# Redesigning an antibody against Gar1, substitution by substitution

The surface this antibody covers is a patch of short strands and loops around its target's N-terminus, where hydrophobic side chains sit among lysines, arginines and a glutamate. The target is Gar1, an H/ACA RNA-protein complex protein from the Asgard group, and the binder is an antibody Fv. All structures and binding effects described here are computed, not measured.

Target sequence: MKKLGKVVVITNKGDLLVRTSKPIRLNSRIVNQELKTVGKAVDIIGPVSAPYIVVNTRQAEATAKKDETLYLFRSEPRQKTSRGKKAISSKKKRTKK

Starting design: VH: DVQLKQSGPGLVQPSQSLSITCTVSGFSLTSYLMHWVRQSPGKGLEWLGVITLKGTTYYNAAFISRLTISKDNSKSQVFFKMNSLQANDTGIYYCGRHDLDDGDWYWGQGTSVTVSS VL: DIQMTQTTSSLSASLGDRVTISCRASQDIEDFLNWYQQKPDGTVKLLIYYADNLASGVPSRFSGSGSGTDYSLTISNLEQEDIATYFCQQDYALPLTFGGGTKLEIK

Backbone model:
Amino acid sequence: MKKLGKVVVITNKGDLLVRTSKPIRLNSRIVNQELKTVGKAVDIIGPVSAPYIVVNTRQAEATAKKDETLYLFRSEPRQKTSRGKKAISSKKKRTKK
Amino acid sequence: DVQLKQSGPGLVQPSQSLSITCTVSGFSLTSYLMHWVRQSPGKGLEWLGVITLKGTTYYNAAFISRLTISKDNSKSQVFFKMNSLQANDTGIYYCGRHDLDDGDWYWGQGTSVTVSS
Amino acid sequence: DIQMTQTTSSLSASLGDRVTISCRASQDIEDFLNWYQQKPDGTVKLLIYYADNLASGVPSRFSGSGSGTDYSLTISNLEQEDIATYFCQQDYALPLTFGGGTKLEIK
Repeated sequence: MKKLGKVVVITNKGDLLVRTSKPIRLNSRIVNQELKTVGKAVDIIGPVSAPYIVVNTRQAEATAKKDETLYLFRSEPRQKTSRGKKAISSKKKRTKK
Repeated sequence: DVQLKQSGPGLVQPSQSLSITCTVSGFSLTSYLMHWVRQSPGKGLEWLGVITLKGTTYYNAAFISRLTISKDNSKSQVFFKMNSLQANDTGIYYCGRHDLDDGDWYWGQGTSVTVSS
Repeated sequence: DIQMTQTTSSLSASLGDRVTISCRASQDIEDFLNWYQQKPDGTVKLLIYYADNLASGVPSRFSGSGSGTDYSLTISNLEQEDIATYFCQQDYALPLTFGGGTKLEIK
């Protein structure tokens, strides 16, 4: 479980823009402090030095607010990551920073 | 200073209940997750469950039918209750503070629990 | 559940040595891997979080590495106070799960 950052913008479509200093893997599950899903990371936008993570909220269990701190976590006890195979090439630490 | 003080040891008869209180100081229970973990000779470390800042609980599926975690923020206390103990529940039970923002964990001193035959 | 495996159950080393403790996950855990130190008196302390981040107040002689399913803890310049059991733990998914531990002894 890892801190992502604060919600800076909620778009008209209900997506969240989260400023983070940490690169993340796309499709990462995003949770609040109650470990409830608020969305999924679907894009990275903005300056290379200060990117924003775009969080899609269509499958959210809870609503996020501006300035709320969000986290990376897979909090479903009985659900494995269902990709079946290791996706080593899909994860690079440089994109997390 | 951050401290997590657990209630005393338990000698528990089979099929009885275990109750542990984790009393914390140096921080607020409204700011941190509180986990419970046990350590046994045959099974090593096992995560039992967590209570969140607002009191949402998540349990290990193997224990969910007999485990209750609760807290009283005003008393700085987290409560652990596990029913129907058997000999294989013998071990050391820990409460742990988890800071989501910096990833820090602080552990209590442990509570030694023996389930007598 | 995600199984965490530490194949080495104990290590012996001398003061000043460099030691490496390995941990393997049963699936890709995306660097959601922590390392803990358990002293002989039972006290537990976080050393490393998110695979390679040093926890607050932990000496820089401790370092973490790895990715995917394979992770390592390295202790440089081994000191007497480093006598302990070291556990890896994944926080990728609930339930949180731990490795079996690696006991470090000084010769």

The prefixes H: and L: mark the binder's heavy and light chains, and unprefixed residues belong to Gar1. Numbering is sequential along each chain and follows no antibody scheme.

In the starting model, CDR-H2 gathers around Glu34 and Leu35, while CDR-H3 reaches Met1, Lys3 and Tyr71. The light chain covers Met1, Lys2, Arg25 and the stretch from Leu72 to Arg74. Each trial modifies the running best and is compared with it.

## Trial 1: H:T52N/L:Y50P

How would this pair change the binder's engagement with Gar1?

Result: Predicted engagement weakens sharply, and the starting design stays.

H:Thr52 hydrogen-bonds to Glu34, and L:Tyr50 in CDR-L2 rests against Lys2. The variant has no reliable pose, so a misplaced hydrogen bond or a loop distorted by proline is only a possibility.

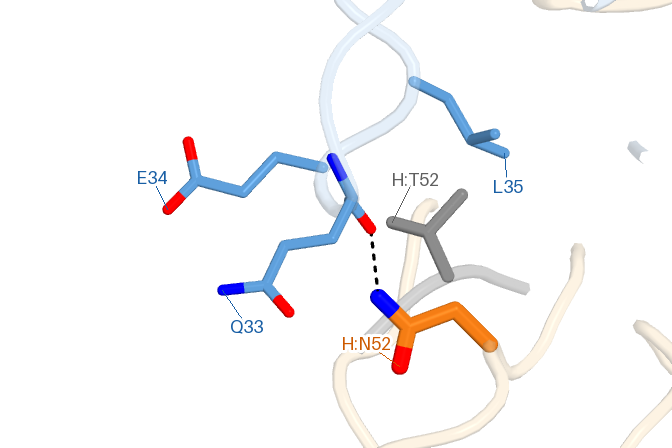
H:T52N, with the old side chain gray, the new one orange, and Gar1's Gln33, Glu34 and Leu35 blue. These views use one predicted model apiece and draw its polar contacts as dashes; the text counts only contacts that most of the models share.

## Trial 2: H:K54I/H:T56I/L:Y50S/L:D52N

Does this variant hold Gar1 more tightly?

Result: Seemingly not; its modelled grip loosens greatly, and it is dropped.

H:Lys54 and H:Thr56 both hydrogen-bond to Glu34, while L:Asp52 has no lasting contact. Isoleucine lacks threonine's hydroxyl, and serine lacks the ring that meets Lys2. Either loss could matter, but the variant cannot be placed with confidence.

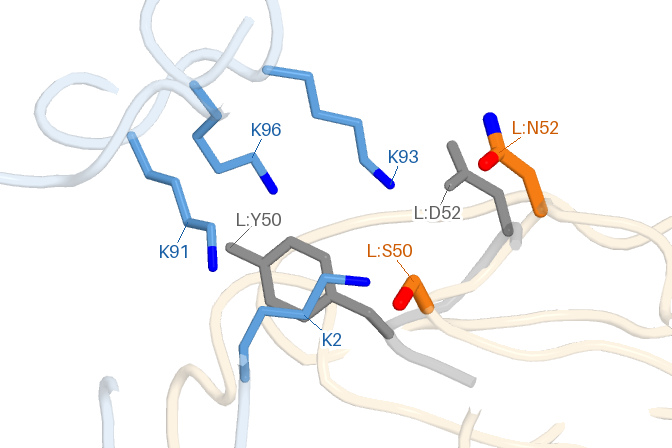
L:Y50S/L:D52N laid onto the earlier pose, with Lys2, Lys91, Lys93 and Lys96.

## Trial 3: H:L53I/H:D101Y

Do these substitutions improve binding?

Result: No, predicted binding is far worse, and neither is kept.

H:Leu53 touches Gln33, and H:Asp101 in CDR-H3 lies against Lys3 and hydrogen-bonds to Tyr71. A bulky tyrosine may not fit there, though the new pose is too uncertain to tell.

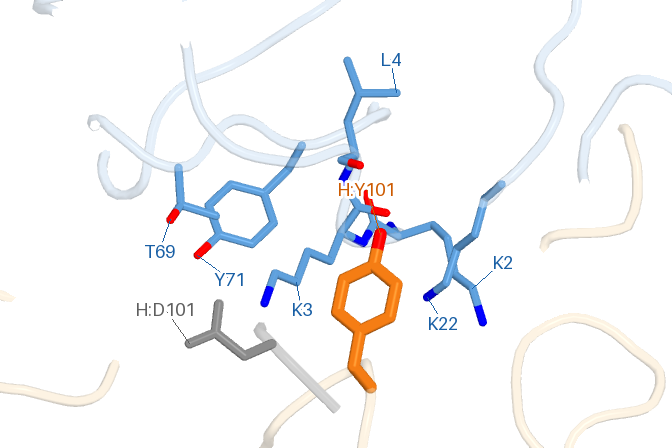
H:D101Y laid onto the earlier pose, near Lys3, Thr69 and Tyr71.

## Trial 4: L:F32I/L:Y92L

Is this pair harmful or helpful to the complex?

Result: Helpful, by a large predicted margin. It becomes the running best.

In CDR-L1, L:Phe32 lies against Met1 and Leu72, whereas isoleucine meets Lys2. In CDR-L3, L:Leu92 gives up one of tyrosine's hydrogen bonds to Arg74 but keeps the backbone pairing and the packing. The binder shifts, and H:Asp101 gains a salt bridge to Lys3. Smaller side chains may let it settle better, though neither substitution can take sole credit.

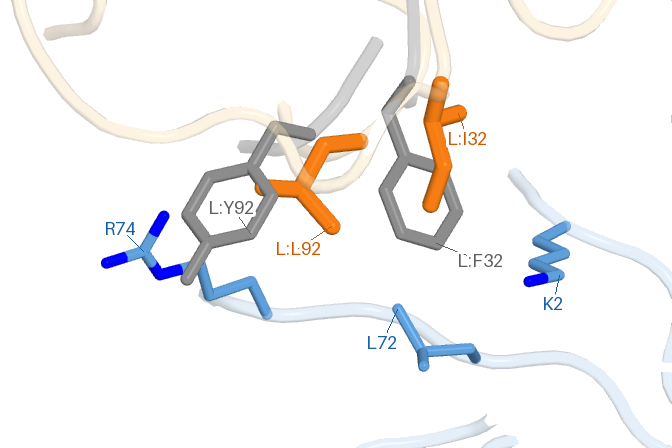
L:F32I/L:Y92L with Lys2, Leu72 and Arg74, the old binder laid onto the new pose.

## Trial 5: H:D101N/L:L92D

Does this pair raise, lower or preserve binding?

Result: It roughly preserves predicted binding, so the running best stands.

H:Asn101 keeps the hydrogen bond to Tyr71 but loses the salt bridge to Lys3. Meanwhile L:Asp92 adds a salt bridge to Arg74 and retains the backbone pairing. The two changes may offset each other.

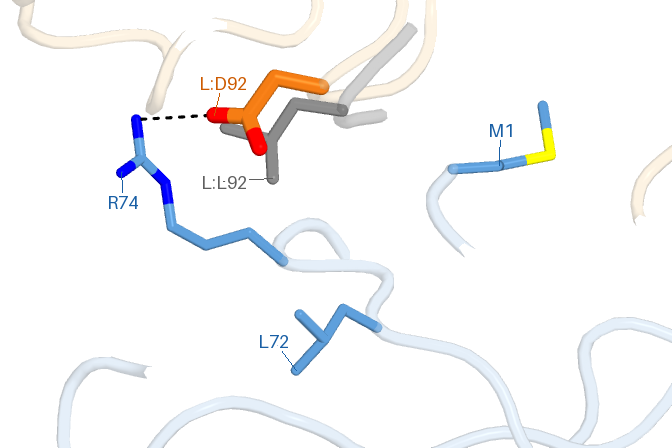
L:L92D beside Met1, Leu72 and Arg74.

## Trial 6: H:Y58P/L:D91F

Would these substitutions strengthen the binder's grip?

Result: No, the computed grip is much weaker, and both are discarded.

H:Tyr58 hydrogen-bonds to Gln79 and the Glu34 backbone, and covers Leu35. Proline retains only a contact with Pro77. L:Phe91 keeps the backbone pairing with Met1 but loses aspartate's additional hydrogen bond there. Both substitutions strip away polar anchors, a plausible cause.

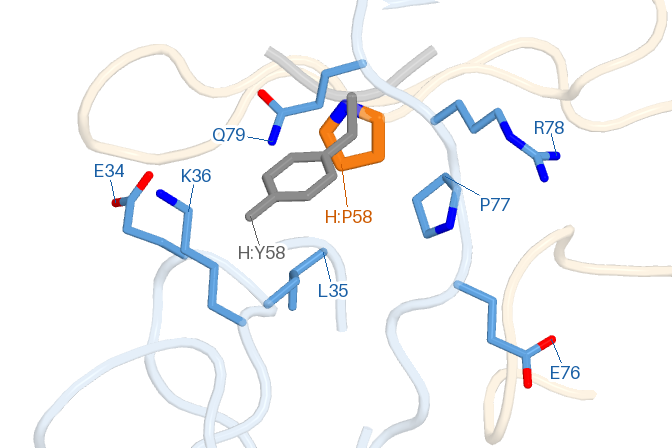
H:Y58P with Glu34, Leu35, Pro77 and Gln79.

## Trial 7: H:L33Y/L:Y50I

How would this pair alter engagement with the target?

Result: Modelled engagement falls steeply, and the pair is set aside.

H:Leu33 in CDR-H1 touches Leu35, and tyrosine also reaches Met1 and Gln33. However, L:Ile50 only grazes Lys2 and loses tyrosine's hydrogen bond to the Lys3 backbone, while H:Asp101 loses its bond to Tyr71. The added contacts apparently fail to compensate.

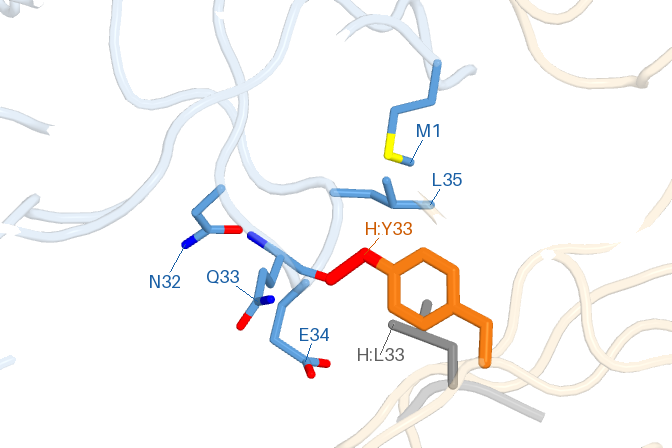
H:L33Y among Met1, Gln33, Glu34 and Leu35.

## Trial 8: H:L53K/L:E30A

Does this variant hold on more tightly?

Result: Seemingly yes; predicted binding improves, making this the running best.

H:Lys53 trades leucine's backbone hydrogen bond to Glu34 for a hydrogen bond to Gln33, whose amide suits a polar partner. L:Ala30 gives up glutamate's salt bridge to Arg25, suggesting that bridge is dispensable. Elsewhere, H:Thr52 gains contact with Leu35, and H:His98 and L:Tyr50 with Met1, which may contribute.

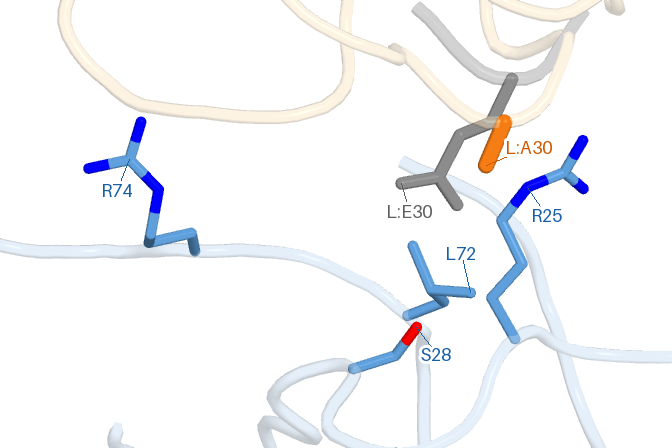
L:E30A near Arg25, Ser28, Leu72 and Arg74.

## Trial 9: L:D91S/L:L94K

Do these CDR-L3 substitutions improve binding?

Result: No, they make computed binding far worse and are not kept.

L:Ser91 loses aspartate's hold on Met1. L:Leu94 lies against Phe73 and Ser75 and pairs with the Arg74 backbone, whereas lysine bridges to Asp43 in a shifted pose. That salt bridge seems a poor exchange for the loop's original anchors.

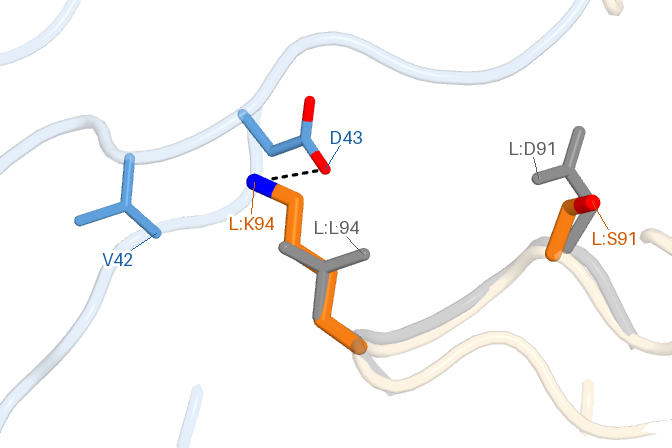
L:D91S/L:L94K with Val42 and Asp43, the old binder laid onto the new pose.

## Trial 10: H:L33V/H:T52A/H:T56S/H:Y58D

Does this set harm or help the complex?

Result: It is predicted to do great harm, and the running best stays.

H:Val33 loses leucine's contacts with Met1 and Leu35, H:Ala52 loses its hydrogen bond to Glu34, and H:Asp58 lets go of Gar1. H:Ser56 still bonds to Glu34, but the pose moves. These shorter side chains probably leave Leu35 poorly covered.

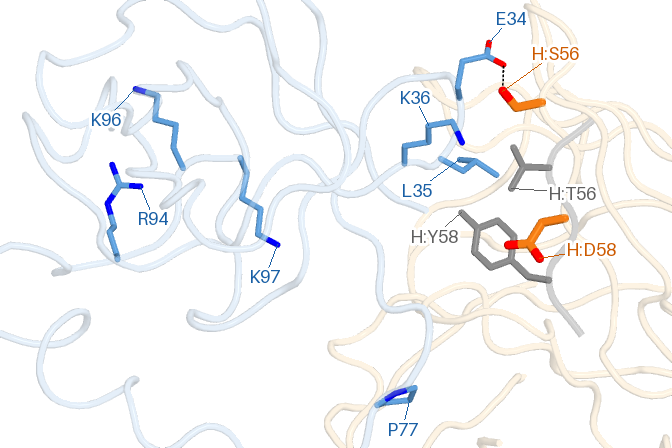
H:T56S/H:Y58D with Glu34, Leu35, Lys36 and Pro77.

## Trial 11: H:K53F/L:A30E/L:I32F/L:L92R

Is binding raised, lowered or preserved by these substitutions?

Result: Predicted binding is greatly lowered, so none carries forward.

H:Phe53 touches Gln33 without lysine's hydrogen bond, and L:Glu30 meets Arg25 without restoring the salt bridge. L:Phe32 loses isoleucine's contact with Lys2, and L:Arg92 puts a positive charge beside Arg74. Repulsion and bulk may both contribute to the accompanying shift in pose.

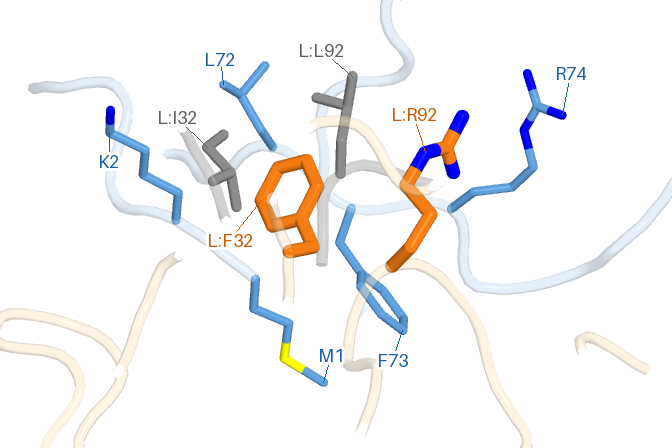
L:I32F/L:L92R with Met1, Lys2, Leu72, Phe73 and Arg74.

## Trial 12: H:G55F/L:A30L/L:Y50H/L:L92Q

Would this set tighten the grip on Gar1?

Result: No, modelled binding stays about level, and the running best is unchanged.

H:Phe55, like glycine, only brushes Glu34, and L:Leu30 meets Arg25 more fully than alanine. L:His50 reproduces tyrosine's contacts with Met1 and Lys2, suggesting another polar ring can serve. L:Gln92 keeps the backbone pairing with Arg74.

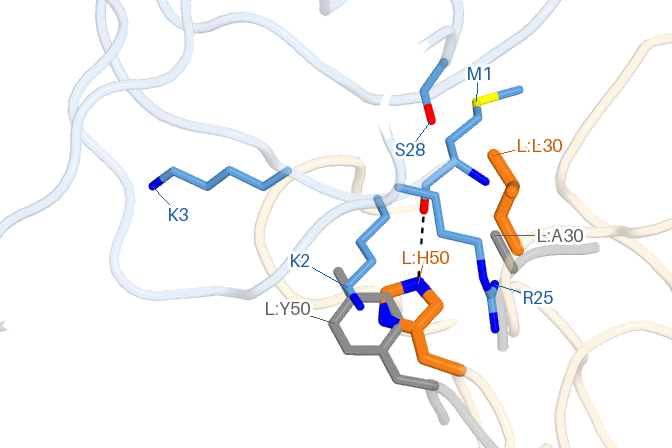
L:A30L/L:Y50H with Met1, Lys2, Lys3 and Arg25.

## Trial 13: H:T56R/H:Y59T/H:L100I/H:W105R

What would these heavy-chain substitutions do to engagement?

Result: They strengthen predicted engagement, and the variant becomes the running best.

The pose shifts. H:Arg56 gives up threonine's hydrogen bond to Glu34, lies along Glu34 and Lys36, and forms a salt bridge with Glu61. That reach may outweigh the like charge of Lys36, though no variant isolates it. H:Thr59 loses tyrosine's contact with Lys80, H:Ile100 keeps leucine's partners, and H:Arg105, like tryptophan, makes no lasting contact.

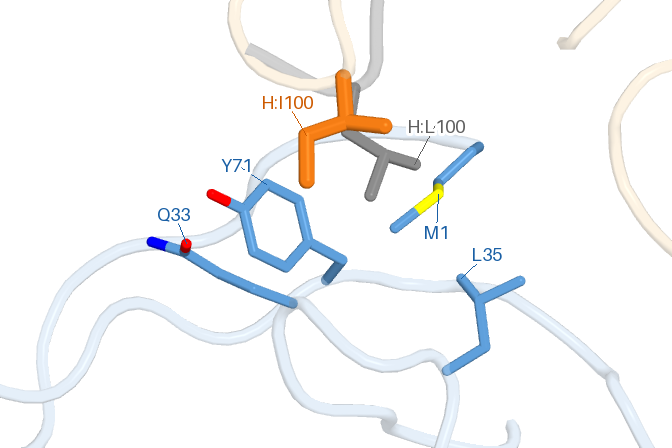
H:L100I among Met1, Gln33, Leu35 and Tyr71.

## Trial 14: H:T52S/L:L92F

Does this variant cling to Gar1 more tightly?

Result: Seemingly not; its predicted grip is far looser, and it is dropped.

Serine removes a methyl group from H:Thr52, which nestles against Glu34 and Leu35. Phenylalanine returns an aromatic ring to the position paired with Arg74. Without a trustworthy pose, contacts cannot show which matters.

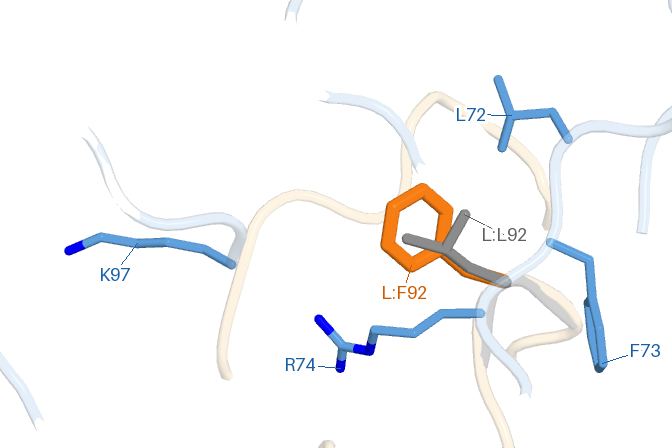
L:L92F laid onto the earlier pose, near Leu72, Phe73 and Arg74.

## Trial 15: H:T59H/L:I32V

Does this pair improve binding?

Result: No, it is computed to be roughly neutral and is not adopted.

Neither H:Thr59 nor histidine holds a steady contact. L:Val32 keeps isoleucine's contacts with Met1 and Lys2 but falls short of Leu72, a loss that appears tolerable.

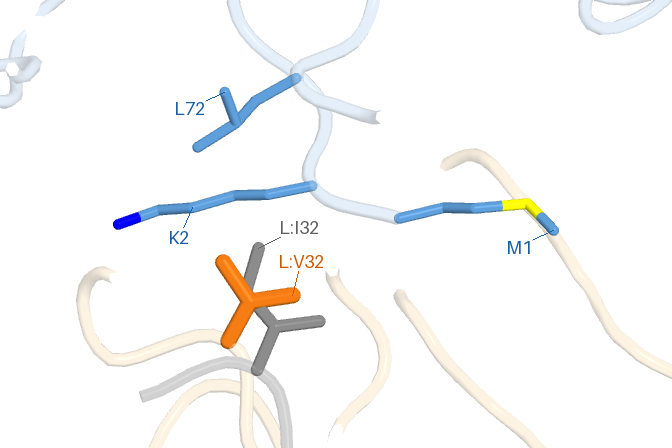
L:I32V beside Met1, Lys2 and Leu72.

## Trial 16: H:K53S/L:A93Y

Are these substitutions harmful or helpful?

Result: Very harmful to the modelled complex, so the running best stands.

H:Ser53 loses lysine's hydrogen bond to Gln33, and the bridge from H:Arg56 to Glu61 disappears. L:Tyr93 adds a hydrogen bond to alanine's contact with Arg74, but the CDR-H2 losses, or its own bulk, may outweigh that.

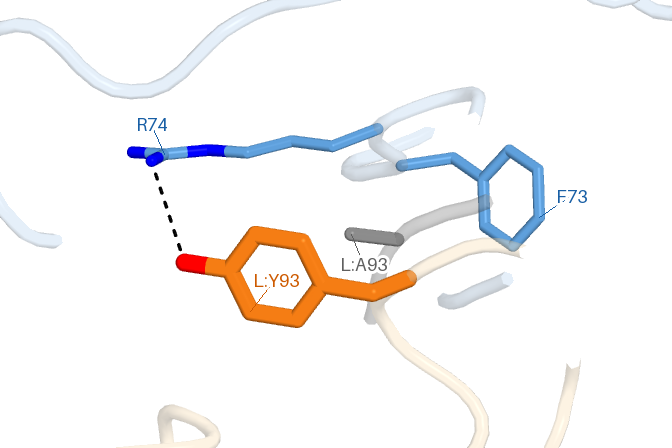
L:A93Y beside Phe73 and Arg74.

## The final design

The overall best comes from trial 13 and is predicted to bind far better than the start. It carries H:L53K/H:T56R/H:Y59T/H:L100I/H:W105R and L:E30A/L:F32I/L:Y92L.

Final design: VH: DVQLKQSGPGLVQPSQSLSITCTVSGFSLTSYLMHWVRQSPGKGLEWLGVITKKGRTYTNAAFISRLTISKDNSKSQVFFKMNSLQANDTGIYYCGRHDIDDGDRYWGQGTSVTVSS VL: DIQMTQTTSSLSASLGDRVTISCRASQDIADILNWYQQKPDGTVKLLIYYADNLASGVPSRFSGSGSGTDYSLTISNLEQEDIATYFCQQDLALPLTFGGGTKLEIK

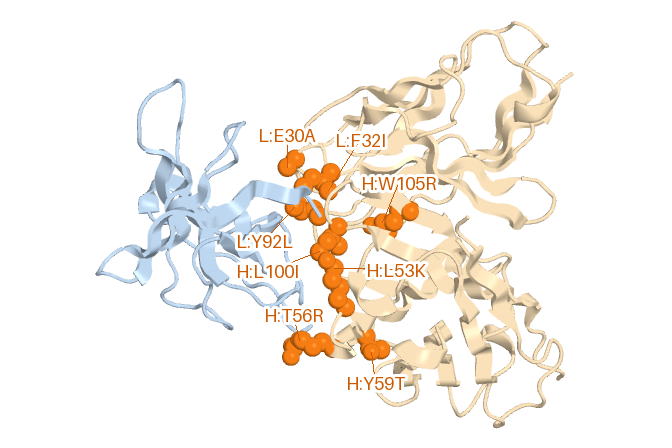
The whole final complex, with Gar1 pale blue, the binder pale orange and the side chains that differ from the start as orange spheres.

## What Gar1 wants from a binder

Every trial combines substitutions, so preferences at single positions are inferences.

Around Gln33, Glu34 and Leu35, the predictions favor hydrogen bonds backed by close packing. H:Thr52 and H:Tyr58 supply both, alongside H:Leu33 and the backbone of H:Lys54. Long, basic side chains extend the hold, with H:Lys53 reaching Gln33 and H:Arg56 reaching Glu61.

At the N-terminus, they favor aliphatic packing from H:Ile100 and L:Ile32, hydrogen bonds from L:Asp91, and a polar ring such as L:Tyr50 or histidine. Nearby, Tyr71 suits a small polar partner such as H:Asp101.

Along Phe73 and Arg74, they favor backbone pairing through L:Leu92 and the hydrophobic L:Leu94. Aspartate and glutamine also appear acceptable in place of L:Leu92.

The predictions argue against aromatic bulk at light-chain positions 32 and 92, a positive charge beside Arg74, and trimming the side chains around Leu35. They also caution against chasing salt bridges on this basic surface: one can be lost in an improved design, and a new one does not rescue a design that has let go of Met1 and Phe73.